Designing a minibinder for a Bryobacterales uridine/cytidine kinase

A methionine stands out on the last helix of our target, uridine/cytidine kinase from Bryobacterales, offering a flexible, greasy side chain to a partner. Here that partner is an 83-residue minibinder. Every structure and every effect on binding described here comes from computation rather than measurement.

Target sequence: MPSSALIGIAGPSCSGKTERARALAARLGCPMLNLDLYYYDLSHLPADERAKTNFDEPAILEFPLILQHAQALQRGESILAPRYDFTTHTRPPGGIDVRPTAFVVLEGLFALHWPELRQLYTLSVYVDTPDEICFNRRFHRDQIERGRSPESIRRQYDHWVRPMAQKWILPTRQFAHLTVSGAEDIPAAIEQITGRIMAAL

Starting binder: DNVYIESDEEVFKNHVEFAKYIIEELEKRGKEKKAEKVKKKLEKFIEEYEDAGDDEEELQELFWYFMHALWQVIKSNKDDDDQ

A model of the two together, with the target as the first chain:
């Protein structure tokens, strides 16, 4: 069975990476898989231990399963991606059947973090968006859609989100084959990515 | 938003559009033999899609092999003379 080309897309929270990954997957007629589904199931931890957990670092993702599934997808095999409840930080029963085509888009904060996963990508993309834009997008989303106070949003972002992105996400830009703007419109980013695919001609 | 999967009709349309894009880019670059190979693959793909009907297993195999064939044409570093 011929292999699938994996395309990895990384960038910080609210960079616009998910929208660009979805648009690329639509252009290529392929699935997109968000690596956030792979947060460890914390159902066996007490509530106080869950509250102490740093969800903004790569160690919270089940990398062995990510790698297993990425390798299977690259071989052209279907996988059952976990379901995840981001409120309780648990994995409900069942899964999501993902059937590859000639491409699969993998998208996540830490998609470029692990060398073993990077080696599987035919193309790696980093969505580079100024921090102020990422903050403003998250502020709007969390205030309007999730009912959070301005003070809570700023405190979490300044204390956890921004420092962890600087530590674990931004440095992975160096590993990307291509950097695209998350501040430009989505079609422009897709033309850059598909143009890079065509450059192999 | 955690998994994105299009309907079969949308996947088909996107495959056709991507193949046409590839053909145009190959022609702009003077790679007419490769462009003709992609045109023939696209014509066969459309015919096979119409023949497959609602058979999900056949459609998945069709989408798999078609897009993989396009990707192989894109990746080739060989001369314009296709085998």
């Amino acid at each position: 069975m011929p292999s699938s080309a994996l395309i990895g897309i990384a960038g910080p929270s609210c960079s616009g990476k998910t929208e660009r990954a979805r648009a690329l997957a639509a252009r290529l007629g392929c699935p997109m898989l968000n690596l956030d589904l792979y947060y460890y199931d914390l159902s066996h931890l007490p509530a106080d231990e869950r509250a102490k957990t740093n969800f903004d670092e790569p160690a919270i993702l089940e990398f062995p399963l990510i790698l297993q599934h990425a390798q299977a997808l690259q071989r052209g095999e279907s996988i059952l991606a976990p379901r995840y409840d981001f409120t309780t930080h648990t994995r409900p029963p069942g899964g999501i059947d993902v059937r590859p085509t000639a491409f699969v888009v993998l998208e996540g904060l830490f998609a470029l973090h692990w060398p073993e996963l990077r080696q599987l990508y035919t193309l790696s993309v980093y969505v580079d968006t100024p921090d102020e834009i990422c903050f403003n997008r998250r502020f709007h989303r969390d205030q309007i859609e999730r009912g959070r106070s301005p003070e809570s949003i700023r405190r979490q972002y300044d204390h956890w989100v921004r420092p962890m992105a600087q530590k674990w996400i931004l440095p992975t830009r160096q590993f990307a084959h291509l950097t695209v703007s998350g501040a430009e419109d989505i079609p422009a980013a897709i033309e850059q990515i598909t143009g890079r695919i065509m450059a192999a001609l | 938003d955690n998994v994105y999967i299009e309907s079969d009709e949308e996947v088909f349309k996107n495959h056709v559009e991507f193949a046409k894009y590839i053909i145009e880019e190959l022609e702009k670059r003077g790679k007419e033999k490769k462009a003709e190979k992609v045109k023939k693959k696209l014509e066969k793909f459309i015919e096979e899609y119409e023949d497959a009907g609602d058979d999900e297993e056949e459609l998945q195999e069709l989408f798999w092999y078609f897009m993989h064939a396009l990707w192989q044409v894109i990746k080739s570093n060989k001369d314009d003379d296709d085998q």

Each mutant is made from the best binder so far, the incumbent, and compared with it. All changes are in the binder.

1. What does E25L do in the binder's first helix? It is predicted to diminish binding. E25 rests against that methionine, the target's M198, and leucine might seem a natural partner for it. Yet the mutant cannot be placed reliably on the target, so no new contacts explain the loss. E25 stays.

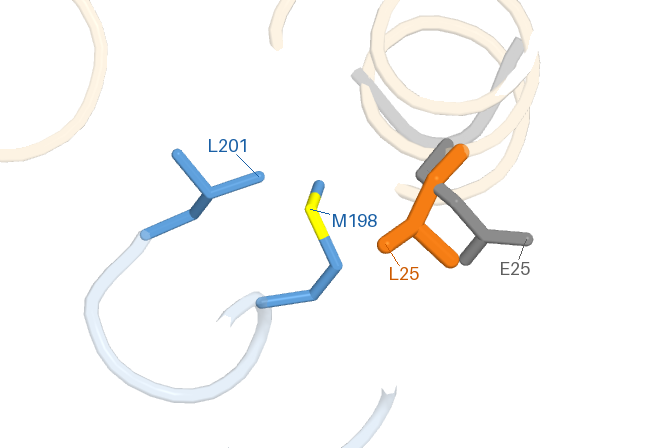
E25L overlaid on the earlier pose near target M198 and L201, with the old side chain gray, the new one orange and target residues blue. Only one of the repeated predictions is pictured each time, with dashes for its possible hydrogen bonds; the discussion ignores those that don't recur across predictions.

2. How does I22Q/K75I fare? The pair is computed to be unfavorable. Binder I22 lies against target M198, while K75, in the third helix, only grazes target A200. The mutant has no trustworthy bound arrangement. Making a hydrophobic contact polar may be the cost, but neither change is isolated, and neither is kept.

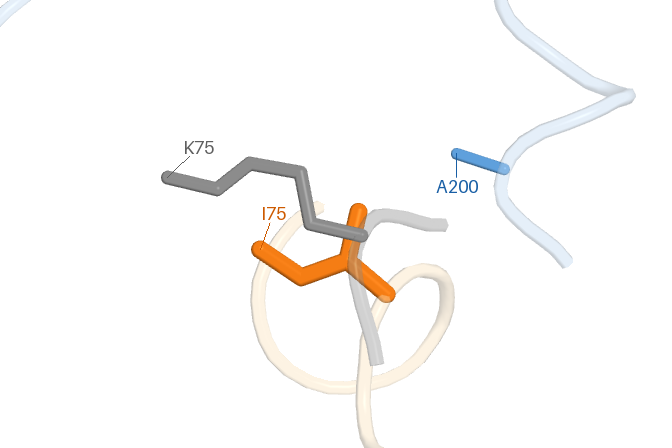
K75I overlaid on the earlier pose, beside target A200.

3. What about E6Q, in the binder's opening loop? This is predicted to boost binding greatly. E6 has no lasting contact, whereas Q6 hydrogen-bonds to the backbone of target A25 and C30. An amide can donate hydrogen bonds to backbone carbonyls and a carboxylate cannot, which probably explains the gain. The mutant becomes the incumbent.

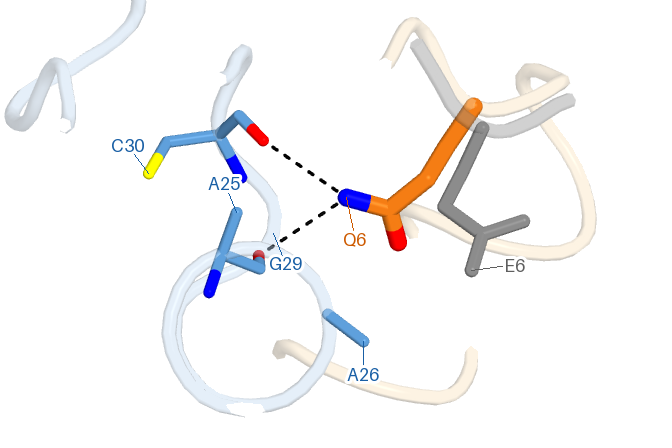
E6Q with target A25, A26, G29 and C30.

4. Suppose the first helix takes E17W: what follows? The change is computed to be strongly unfavorable and is dropped. E17 has no regular partner on the target, and with tryptophan the complex becomes uncertain. Added bulk or lost charge could matter, but the contacts do not tell us.

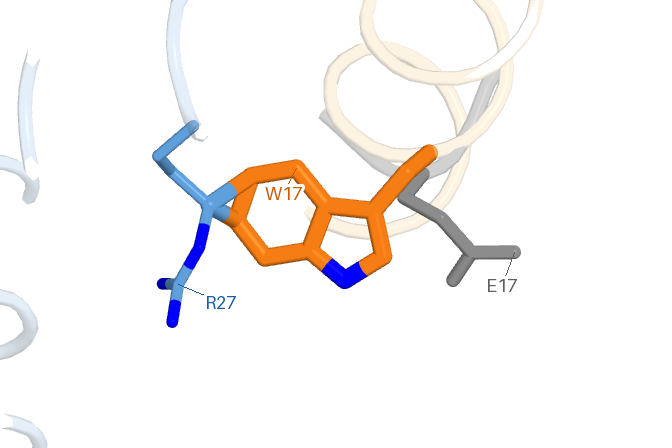
E17W near target R27.

5. Which way does I5M/Y21F go? It is predicted to diminish binding, so the incumbent stands. Binder I5 brushes target D97, and M5 only brushes P31 and D97. Binder Y21 lies against target R27, T194 and M198, of which F21 retains just T194. The binder's Q6 also loses its hydrogen bonds. Either change could be responsible.

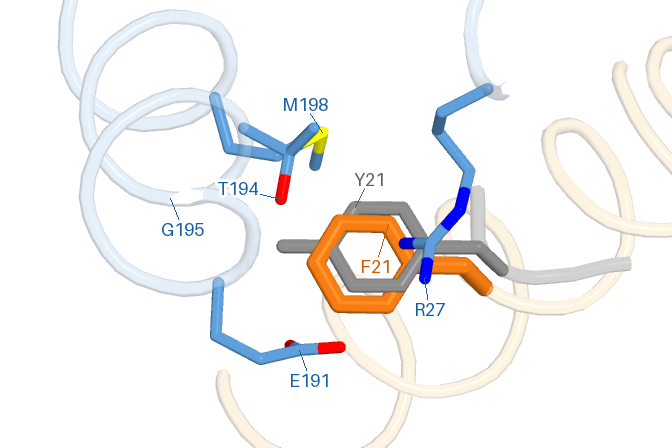
Y21F among target R27, E191, T194, G195 and M198.

6. What would you expect from Y65K, in the third helix? It is computed to be unfavorable. Neither side chain touches the target consistently, so the effect may be indirect. Binder H68 leaves target A102, and binder W71 leaves target L201, which instead meets the binder's L26 and K31. Y65 remains.

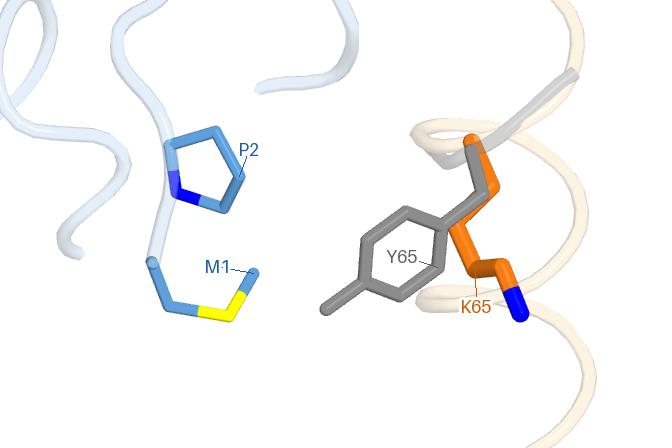
Y65K near target M1 and P2.

7. Back in the loop, what does Q6Y bring? It is predicted to diminish binding sharply. Q6 hydrogen-bonds to the backbone of target A25 and C30, while the tyrosine mutant finds no dependable placement. A large ring presumably cannot reproduce the fit of the slender amide, and Q6 stays.

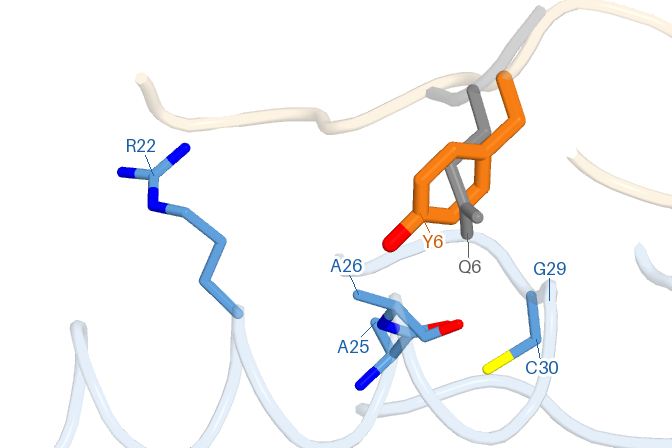
Q6Y with target R22, A25, A26, G29 and C30.

8. What happens when D1R reverses the first residue's charge? Predicted binding is about the same. The salt bridge to target R22 gives way to glancing contacts with T18, R22, M32 and N34. Elsewhere, binder V3, E25 and W71 gain packing on target V98, M198 and T122, respectively. The bridge may be dispensable, or these gains may offset its loss. The incumbent holds.

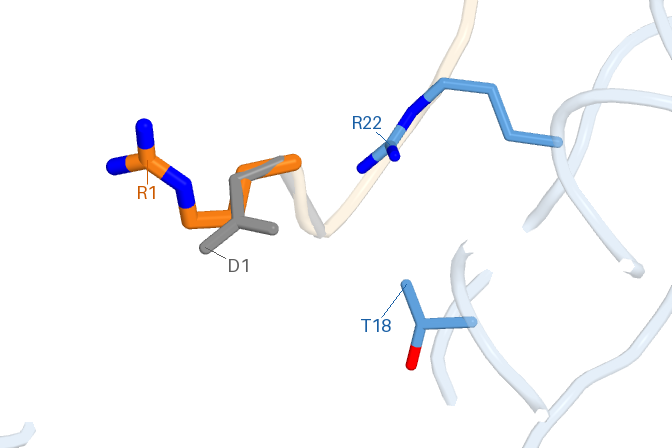
D1R beside target T18 and R22.

9. And W64F, in the third helix? This change is computed to be favorable and is carried forward. W64 sits against target P2, G76, P100 and T101. F64 trades P100 for M1 and keeps the rest, while binder Y65 now reaches target P2. The smaller ring may settle more easily among these loops.

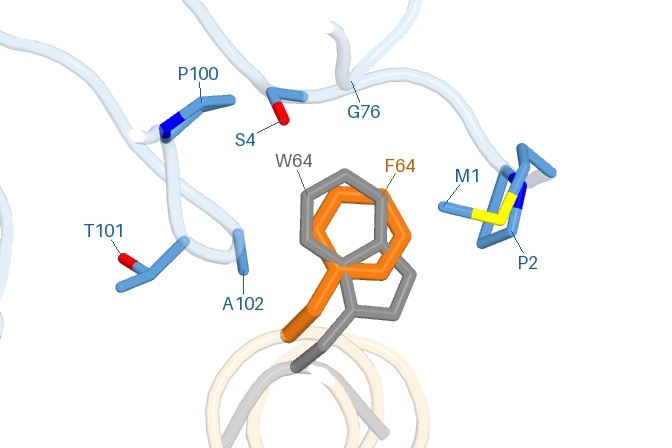
W64F amid target M1, P2, S4, G76, P100, T101 and A102.

10. What does one extra methylene do in N14Q? It is predicted to diminish binding greatly. N14, in the first helix, hydrogen-bonds to the backbone of target A26. Q14 touches A26 and G29 without that bond. Binder Q6 loses its hydrogen bonds too, and F64 shifts from target M1 to S3. Exact reach seems to matter here, and N14 is retained.

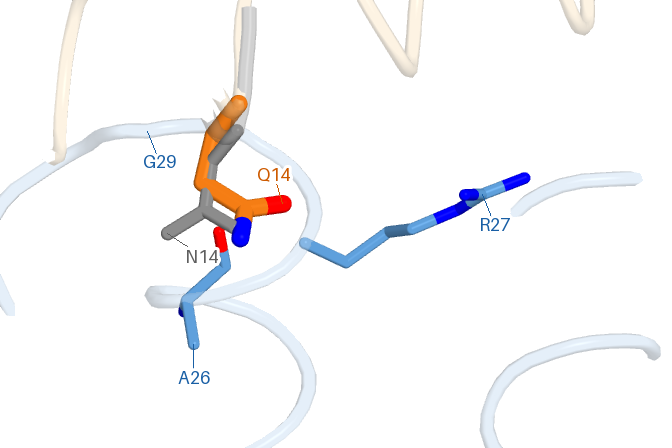
N14Q with target A26, R27 and G29.

11. How does the third helix respond to Q60H? The change is predicted to boost binding, giving a new incumbent. Like Q60, H60 leans on target R99, but it adds a hydrogen bond to the backbone of P100. Binder E57 gains a salt bridge with R99, and F64 gains target P100 and A102, although binder H68 lets go of S3 and A102. The rigid ring may position its donor better than glutamine does.

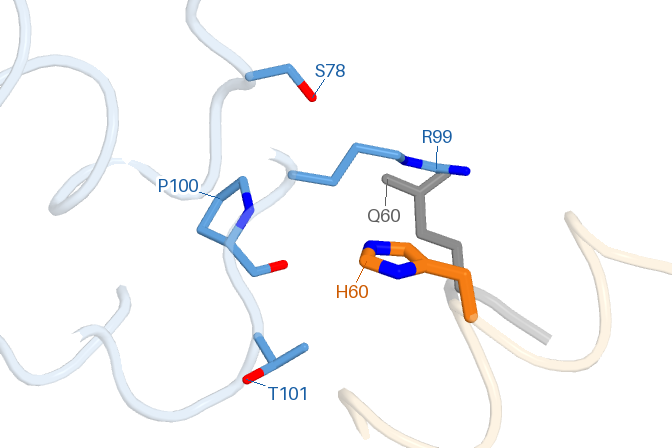
Q60H with target S78, R99, P100 and T101.

12. What comes of D1S/L26F? Together they are computed to be favorable, and both are kept. By now D1 only skims target R22 and M32, as does S1. In the first helix, L26 has no persistent contact, but F26 reaches target M198, and binder W71 gains target L201. That suggests better hydrophobic packing, though neither change is tested alone.

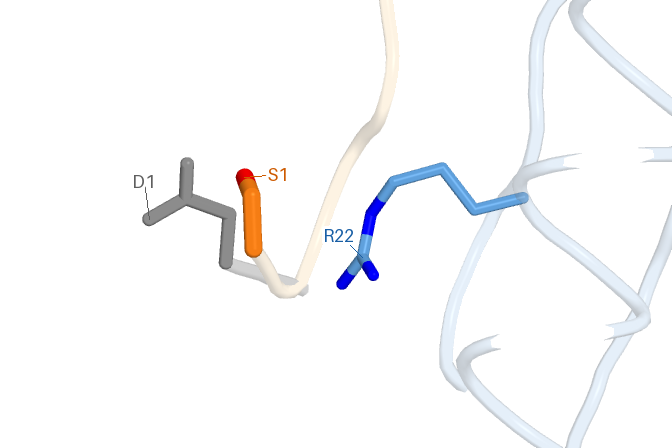
D1S beside target R22.

13. Where does F18W/E57R take us? It is predicted to diminish binding and is set aside. W18 keeps the contacts of F18 with target R27, L28 and T194 and adds I197, while binder M67 shifts from target A102 to L28. R57 loses the salt bridge to target R99. Bringing like charges together is a plausible cost, but the larger ring could also contribute.

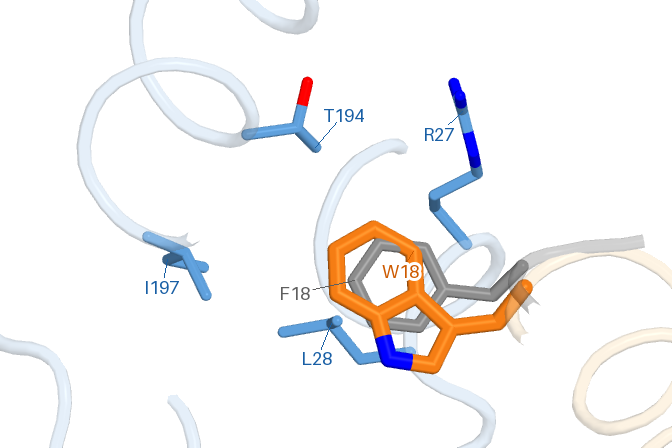
F18W with target R27, L28, T194 and I197.

14. What of V3Y, in the opening loop? It is computed to be roughly neutral. V3 touches target I96 and V98, whereas Y3 touches only I96, and binder Q6 picks up target G29. The extra bulk apparently buys nothing on this strand, so V3 stays.

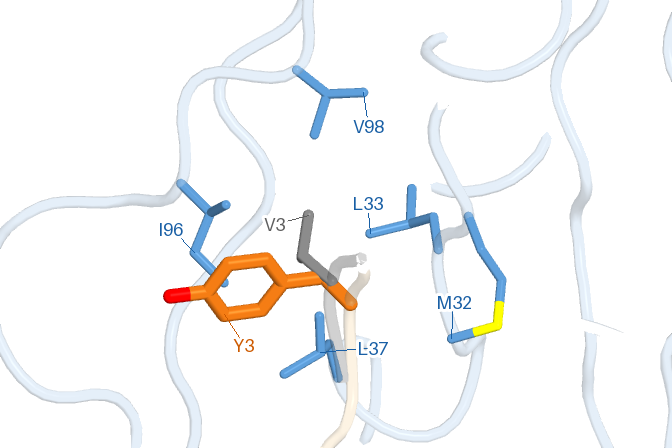
V3Y with target M32, L33, L37, I96 and V98.

15. How does Y21F behave by itself? Predicted binding hardly moves, and the incumbent stands. F21 loses the hydrogen bond to target T194 but still lies against T194 and M198, so the hydroxyl seems optional. This casts suspicion on I5M in the fifth mutant, although the surrounding binder has since changed.

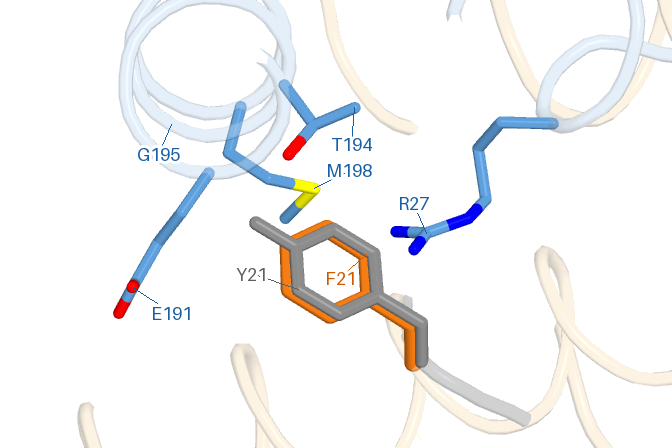
Y21F beside target R27, E191, T194, G195 and M198.

16. What does the opening loop make of N2L? The change is computed to be about neutral and is not adopted. Both residues touch target N34, L37 and F86 and pair with N34 through a backbone hydrogen bond, which needs no particular side chain. Binder V3 loses target V98 at no evident net cost.

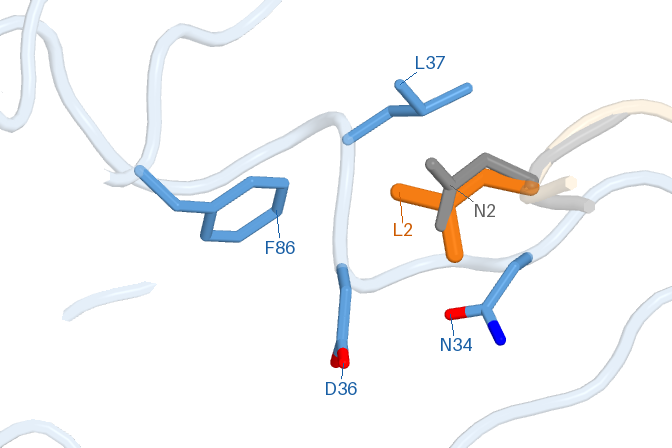
N2L with target N34, D36, L37 and F86.

The best design overall is the twelfth mutant, which carries D1S/E6Q/L26F/Q60H/W64F and is predicted to bind far better than the starting binder.

Final binder: SNVYIQSDEEVFKNHVEFAKYIIEEFEKRGKEKKAEKVKKKLEKFIEEYEDAGDDEEELHELFFYFMHALWQVIKSNKDDDDQ

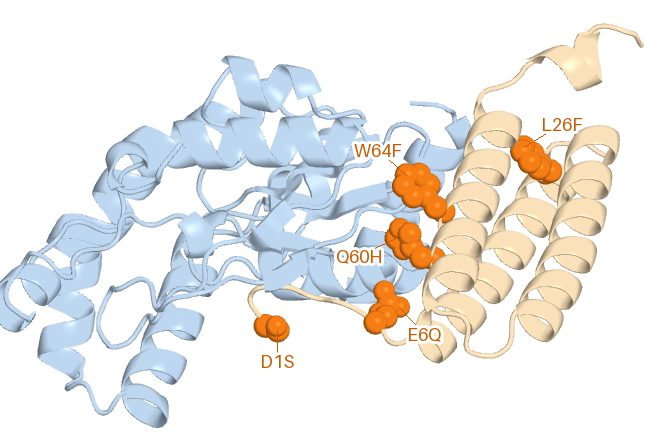
The final complex, with the target pale blue, the binder pale orange and side chains that differ from the start as orange spheres.

So what does this target want? The predictions favor well-placed hydrogen bonds to its backbone: from binder Q6 to A25 and C30, from N14 to A26, and from H60 to P100. They also favor phenylalanine over tryptophan at binder position 64, among the loops around target P2 and T101.

In the modelled complex, binder Y21, I22, E25, F26 and I74 surround target M198, binder M67 and W71 cover target F103, and binder E57 pairs with target R99. The backbones of binder N2 and Y4 run along the target strand bearing M32 and N34.

Binder positions 1, 2 and 3 tolerate the changes tried, and position 21 accepts tyrosine or phenylalanine. The predictions argue against an acid or a large ring at 6, a longer amide at 14, tryptophan at 17, leucine at 25 and lysine at 65. Less certainly, because the changes came in pairs, they favor keeping 22 hydrophobic and 57 acidic.